Side-chain swaps in a minibinder for PilT

The target was the twitching motility protein PilT from Actinomycetes.

Target sequence: MERHDGGSNGRSSVAPDGPPGRPVAAPVGTLDVVVDPDLRLHLPPARRADRVQVRTTSTVTVGHVVQSLGVPLTEVGVLELDGVGVDPGTRAVGRRLVVTPVPHPQPVPTWPPRFVLDVHLGALARRLRLVGLDVAYERDADDDSLAAQALAGDRVLLTRDRELLRRRLLSVPPRHGAFVHATATDEQMVEVLRRFAPPLAPWTRCLRCGAQLEPAAKAELAHLLPAGTRRTYEEFARCTGCGRPFWRGAHSAGLEAVVRRAQEALHHM

Starting binder sequence: MGEFDGEVDIEIEKNGQKAELFAWITYDLNGNPEKYHDIKNLNPEIITKEIFEEFFKKAKEILKELEEEYKEFLEEQKEKK

Every structure and outcome described here came from a computed model of the interface, and none was measured in a laboratory.

The first mutant, G2L/L29K, was a far poorer predicted binder than the starting design. Binder G2 had formed a backbone hydrogen bond with target W247, while L29, in another loop, had only grazed target L224, R244 and P245. The mutant could not be placed reliably on the target. Leucine may have hindered a backbone conformation open to glycine, but the swaps were not tested separately.

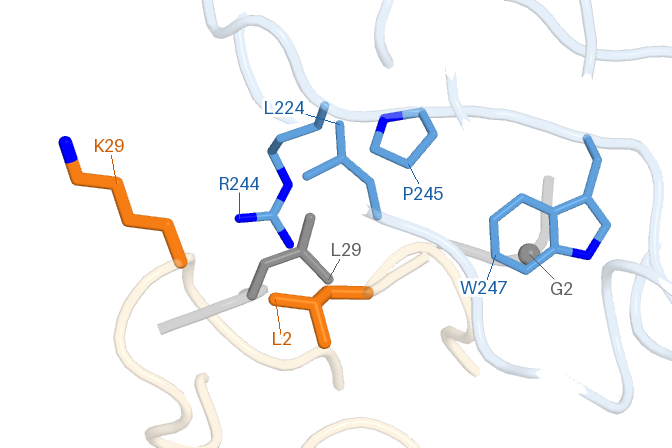
G2L/L29K overlaid on the earlier pose near target L224, R244, P245 and W247, with old side chains in gray, new ones in orange and target residues in blue. Here and below, any dashes link polar atoms that lie close in one sampled model; the text goes by what most predictions agree on, which may be fewer bonds.

T26D/D38E came out ahead in the prediction and became the parent sequence. On the binder's second strand, aspartate 26 turned a hydrogen bond with target R244 into a salt bridge. On the third strand, D38 had merely brushed target H120, whereas the longer E38 hydrogen-bonded to the backbone of target G122 and A123. These residues begin a helix, where exposed amide groups typically suit a carboxylate. Either swap could have supplied the gain.

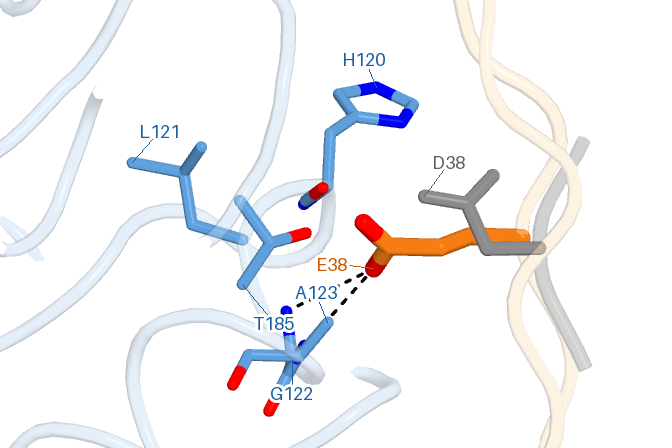
D38E beside target H120, L121, G122 and A123.

With D5I/Y36V, predicted affinity fell sharply, and no dependable binding arrangement emerged. Binder D5, on the first strand, had made a salt bridge with target R126. Y36, on the third, had hydrogen-bonded to the backbone of target G122 and rested against R139. Neither nonpolar replacement could form those polar bonds, which may explain the loss.

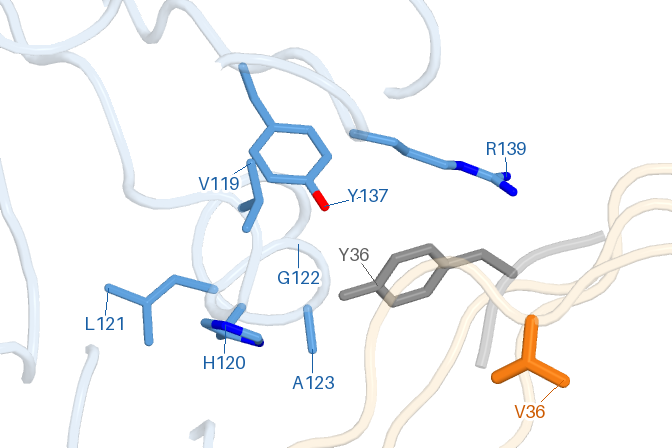
Y36V overlaid on the parent pose near target G122, Y137 and R139.

E38V/E76L was disfavored by the calculation. Valine 38, short and nonpolar, kept no steady contact with the target. In the binder's helix, E76 had lain against target P226 and A227 and bonded to the latter's backbone, but leucine only skimmed this region. The salt bridges from binder D5 and D26 also disappeared, suggesting that the disturbance spread across the sheet.

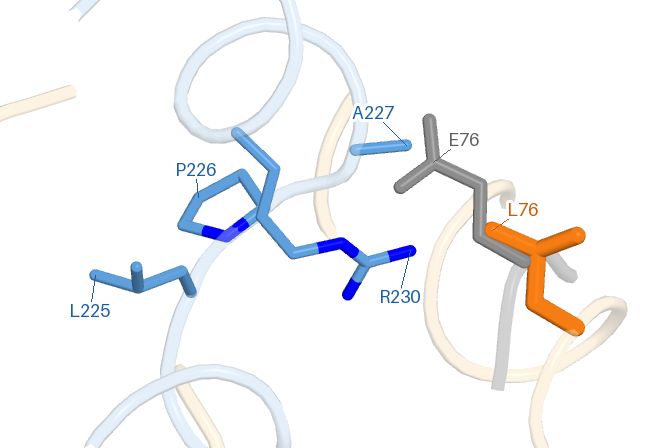
E76L beside target P226, A227 and R230.

E3L/K40D came out far behind in the prediction, with its position on the target left uncertain. Binder E3, in the opening loop, had leaned on target W247. K40, on the third strand, had hydrogen-bonded to target T185, Q188 and the backbone of T183. Aspartate lacks both lysine's reach and its ability to donate hydrogen bonds, a plausible cause, although the leucine may also have contributed.

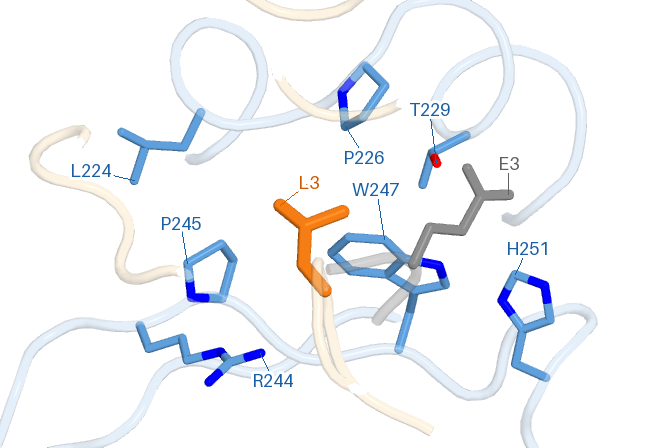
E3L overlaid on the parent pose near target R244, P245 and W247.

With D26Y/E38G, the modelled interface deteriorated severely, leaving no trustworthy pose. The swaps removed both the carboxylate paired with target R244 and the one holding the backbone of target G122 and A123. Glycine also tends to destabilize strands. This mutant alone could not show which change mattered more.

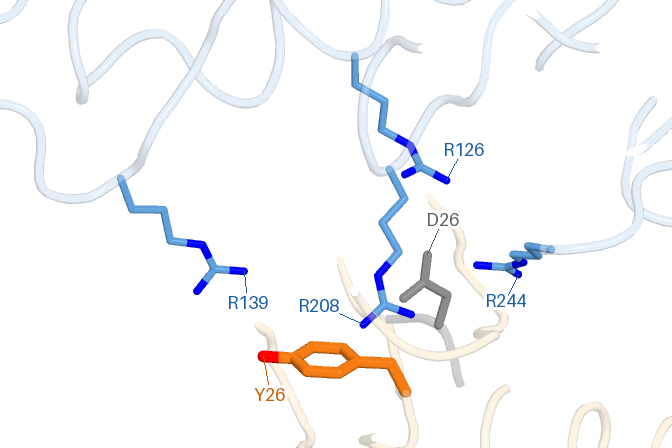
D26Y overlaid on the parent pose among target R126, R139, R208 and R244.

D28W/K40Y was strongly disfavored by the calculation and yielded no credible complex. Binder D28, on the second strand, had made only glancing contact with target R208, so it had little to lose, though tryptophan may have been hard to accommodate. Replacing K40 again removed the amine that bonded to target T183, T185 and Q188, adding to the suspicion that this lysine mattered.

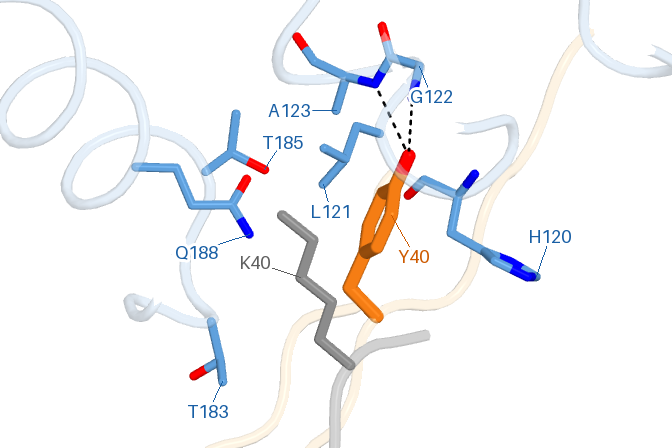
K40Y beside target T183, T185 and Q188.

E7I/D26E was a much poorer predicted binder. Binder E7, on the first strand, had bridged to R126 and R127 on a target helix, a role isoleucine cannot fill. Glutamate 26 preserved the charge facing target R244 but lengthened the side chain. Losing the charge at position 7 seemed the likelier cause, though the mutant's placement was too uncertain to check.

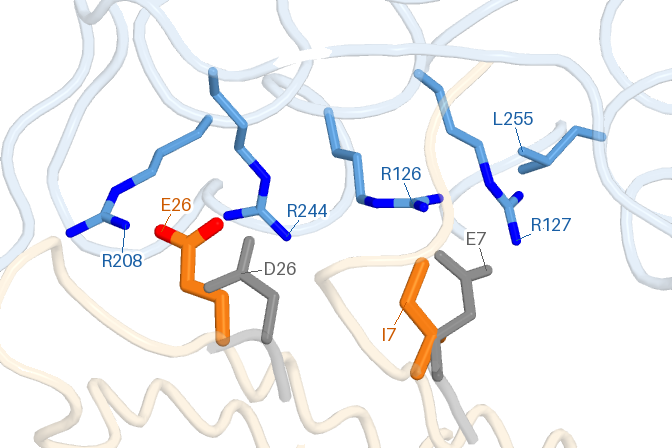
E7I/D26E near target R126, R127, R208 and R244.

For K35R/E38D, predicted affinity fell. Binder position 35, on the third strand, bonded to target R139 through its backbone and still did so as arginine. Aspartate 38, however, lost the bonds to target G122 and A123 and returned to brushing H120. Since the charge was unchanged, glutamate's extra methylene group probably provided the necessary reach.

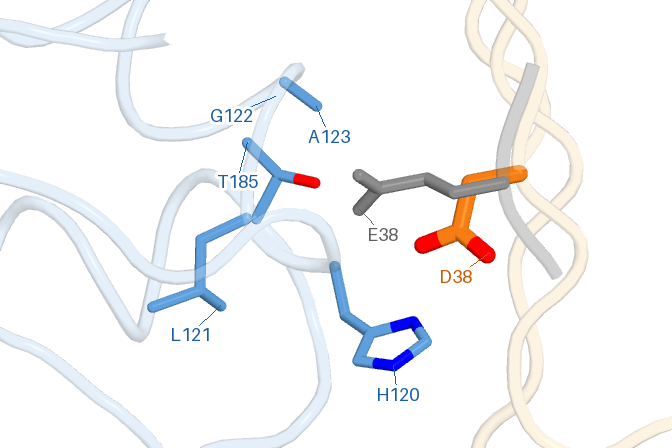
E38D beside target H120, G122 and A123.

M1Q/E38Y finished far behind the parent sequence in the prediction and could not be positioned with confidence. Binder M1 had nestled against target W203, L207 and F246, a hydrophobic patch less suited to glutamine. Tyrosine 38 put a bulky, neutral ring where a carboxylate had met the target helix. Both changes could have been costly.

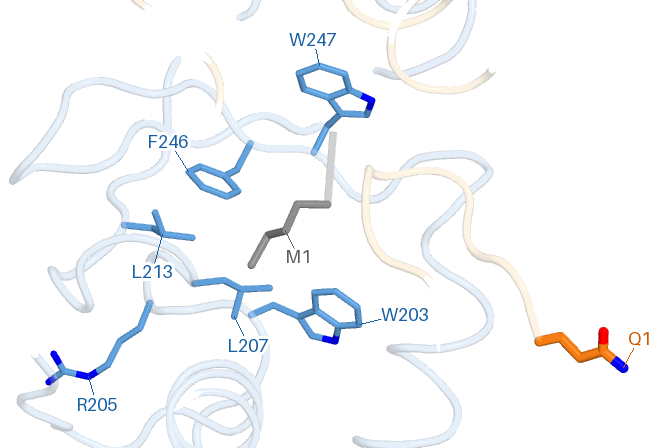
M1Q overlaid on the parent pose near target W203, L207 and F246.

With E3A/Y36Q, the modelled interface improved, and this mutant became the parent sequence. Alanine 3 kept the contact with target W247 and added packing and a backbone hydrogen bond with P245, perhaps because a small side chain let the loop settle closer. Glutamine 36 stayed against target R139 and hydrogen-bonded to Y137 in place of G122. Nearby, binder W24 gained packing against target G122 and A123, and the acids exchanged partners, binder D5 now pairing with target R244 and binder D26 with target R126. Neither swap could be credited alone.

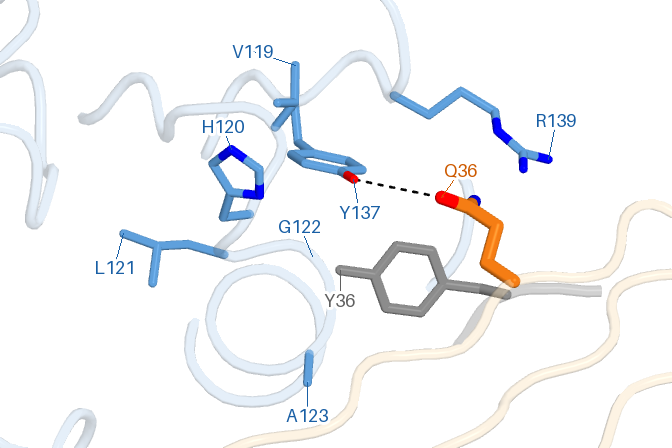
Y36Q beside target G122, Y137 and R139.

D5E/D26Y was a better predicted binder and was carried forward as the parent sequence. Glutamate 5 formed a salt bridge with target R126 rather than R244. Tyrosine 26 gave up aspartate's salt bridge, but lay against target R208 and R244 and hydrogen-bonded to R126 and the backbone of L207. Aromatic rings often sit well against arginines, and E5 may have made up for the missing charge. The earlier result for D26Y/E38G may therefore have reflected the loss of E38, although the surrounding sequence also differed.

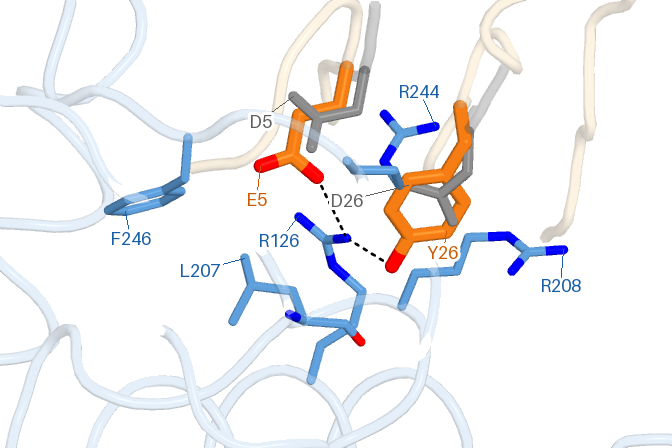
D5E/D26Y among target R126, L207, R208 and R244.

F22Y/Y26D came out behind in the prediction. On the binder's second strand, F22 had covered target A123, R127 and T185. Tyrosine gained a hydrogen bond to target R126 but retained only the packing with A123. Aspartate 26 formed salt bridges with target R208 and R244 in place of the ring's packing and hydrogen bonds. The new polar contacts apparently did not repay what was lost.

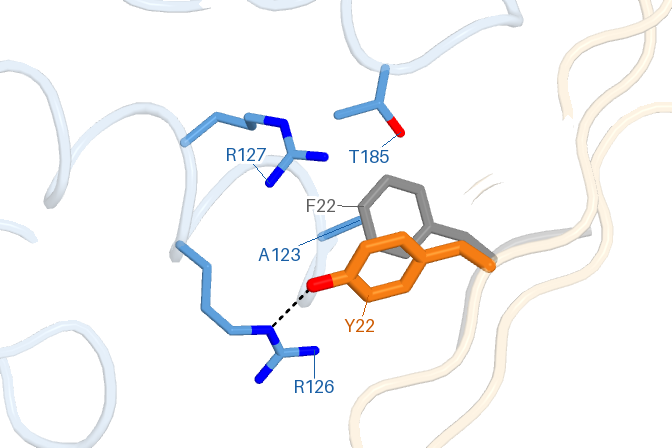
F22Y beside target A123, R126, R127 and T185.

E11V/E76I left predicted affinity about the same, so the parent sequence was retained. Valine 11, on the first strand, removed a negative charge close to target D186. Isoleucine 76 rested against target R230, but lost glutamate's salt bridge to it and the hydrogen bond to A227. A benefit and a cost may have cancelled, or neither position may have mattered much.

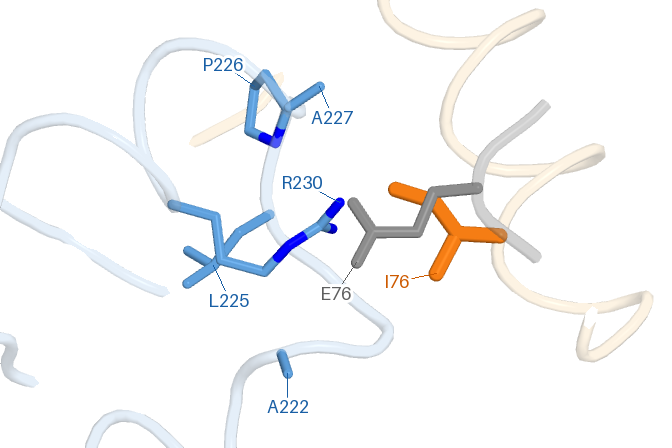
E76I beside target P226, A227 and R230.

A3D/Y27F was disfavored by the calculation. Aspartate 3 kept alanine's contacts with target R244, P245 and W247, and binder position 27, on the second strand, kept its backbone hydrogen bond to R244. The contacts did not explain the decline.

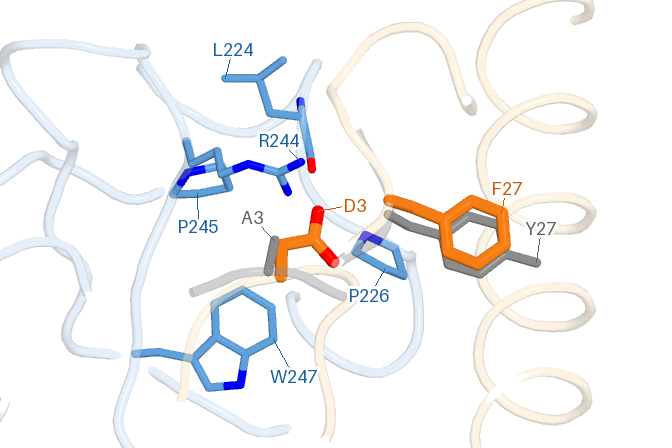
A3D/Y27F near target R244, P245 and W247.

The best design overall was the one produced by D5E/D26Y. It differed from the start by E3A/D5E/T26Y/Y36Q/D38E and was a far better predicted binder, with a confidently modelled interface.

Final binder sequence: MGAFEGEVDIEIEKNGQKAELFAWIYYDLNGNPEKQHEIKNLNPEIITKEIFEEFFKKAKEILKELEEEYKEFLEEQKEKK

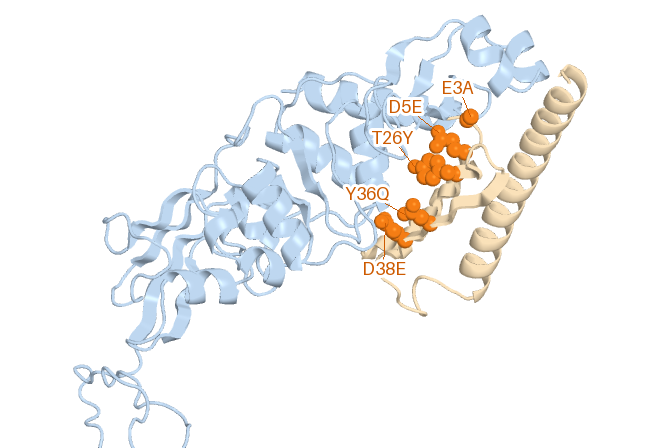
The whole final complex, with the target in pale blue, the binder in pale orange and side chains that differ from the start as orange spheres.

The predictions favored a binder that met this arginine-rich surface with both acids and aromatic rings, although paired swaps make each assignment an inference. The most consistent preference was for glutamate at binder position 38, long enough to reach the backbone of target G122 and A123. Binder E5 paired with target R126, and binder E7 with R126 and R127, while binder K40 donated hydrogen bonds to target T185 and Q188. The binder's F22 and W24 covered the target helix around A123, and its Y26 lay against target R208 and R244. The favored combination also had a small alanine at position 3, beside target P245 and W247, and a polar glutamine at 36, beside target R139.

The calculations argued against shortening or neutralizing binder E38, replacing K40, or putting isoleucine in place of the acids at positions 5 and 7. More tentatively, they favored keeping binder M1, G2 and F22. Additional salt bridges did not ensure a better predicted binder when they came at the expense of aromatic packing.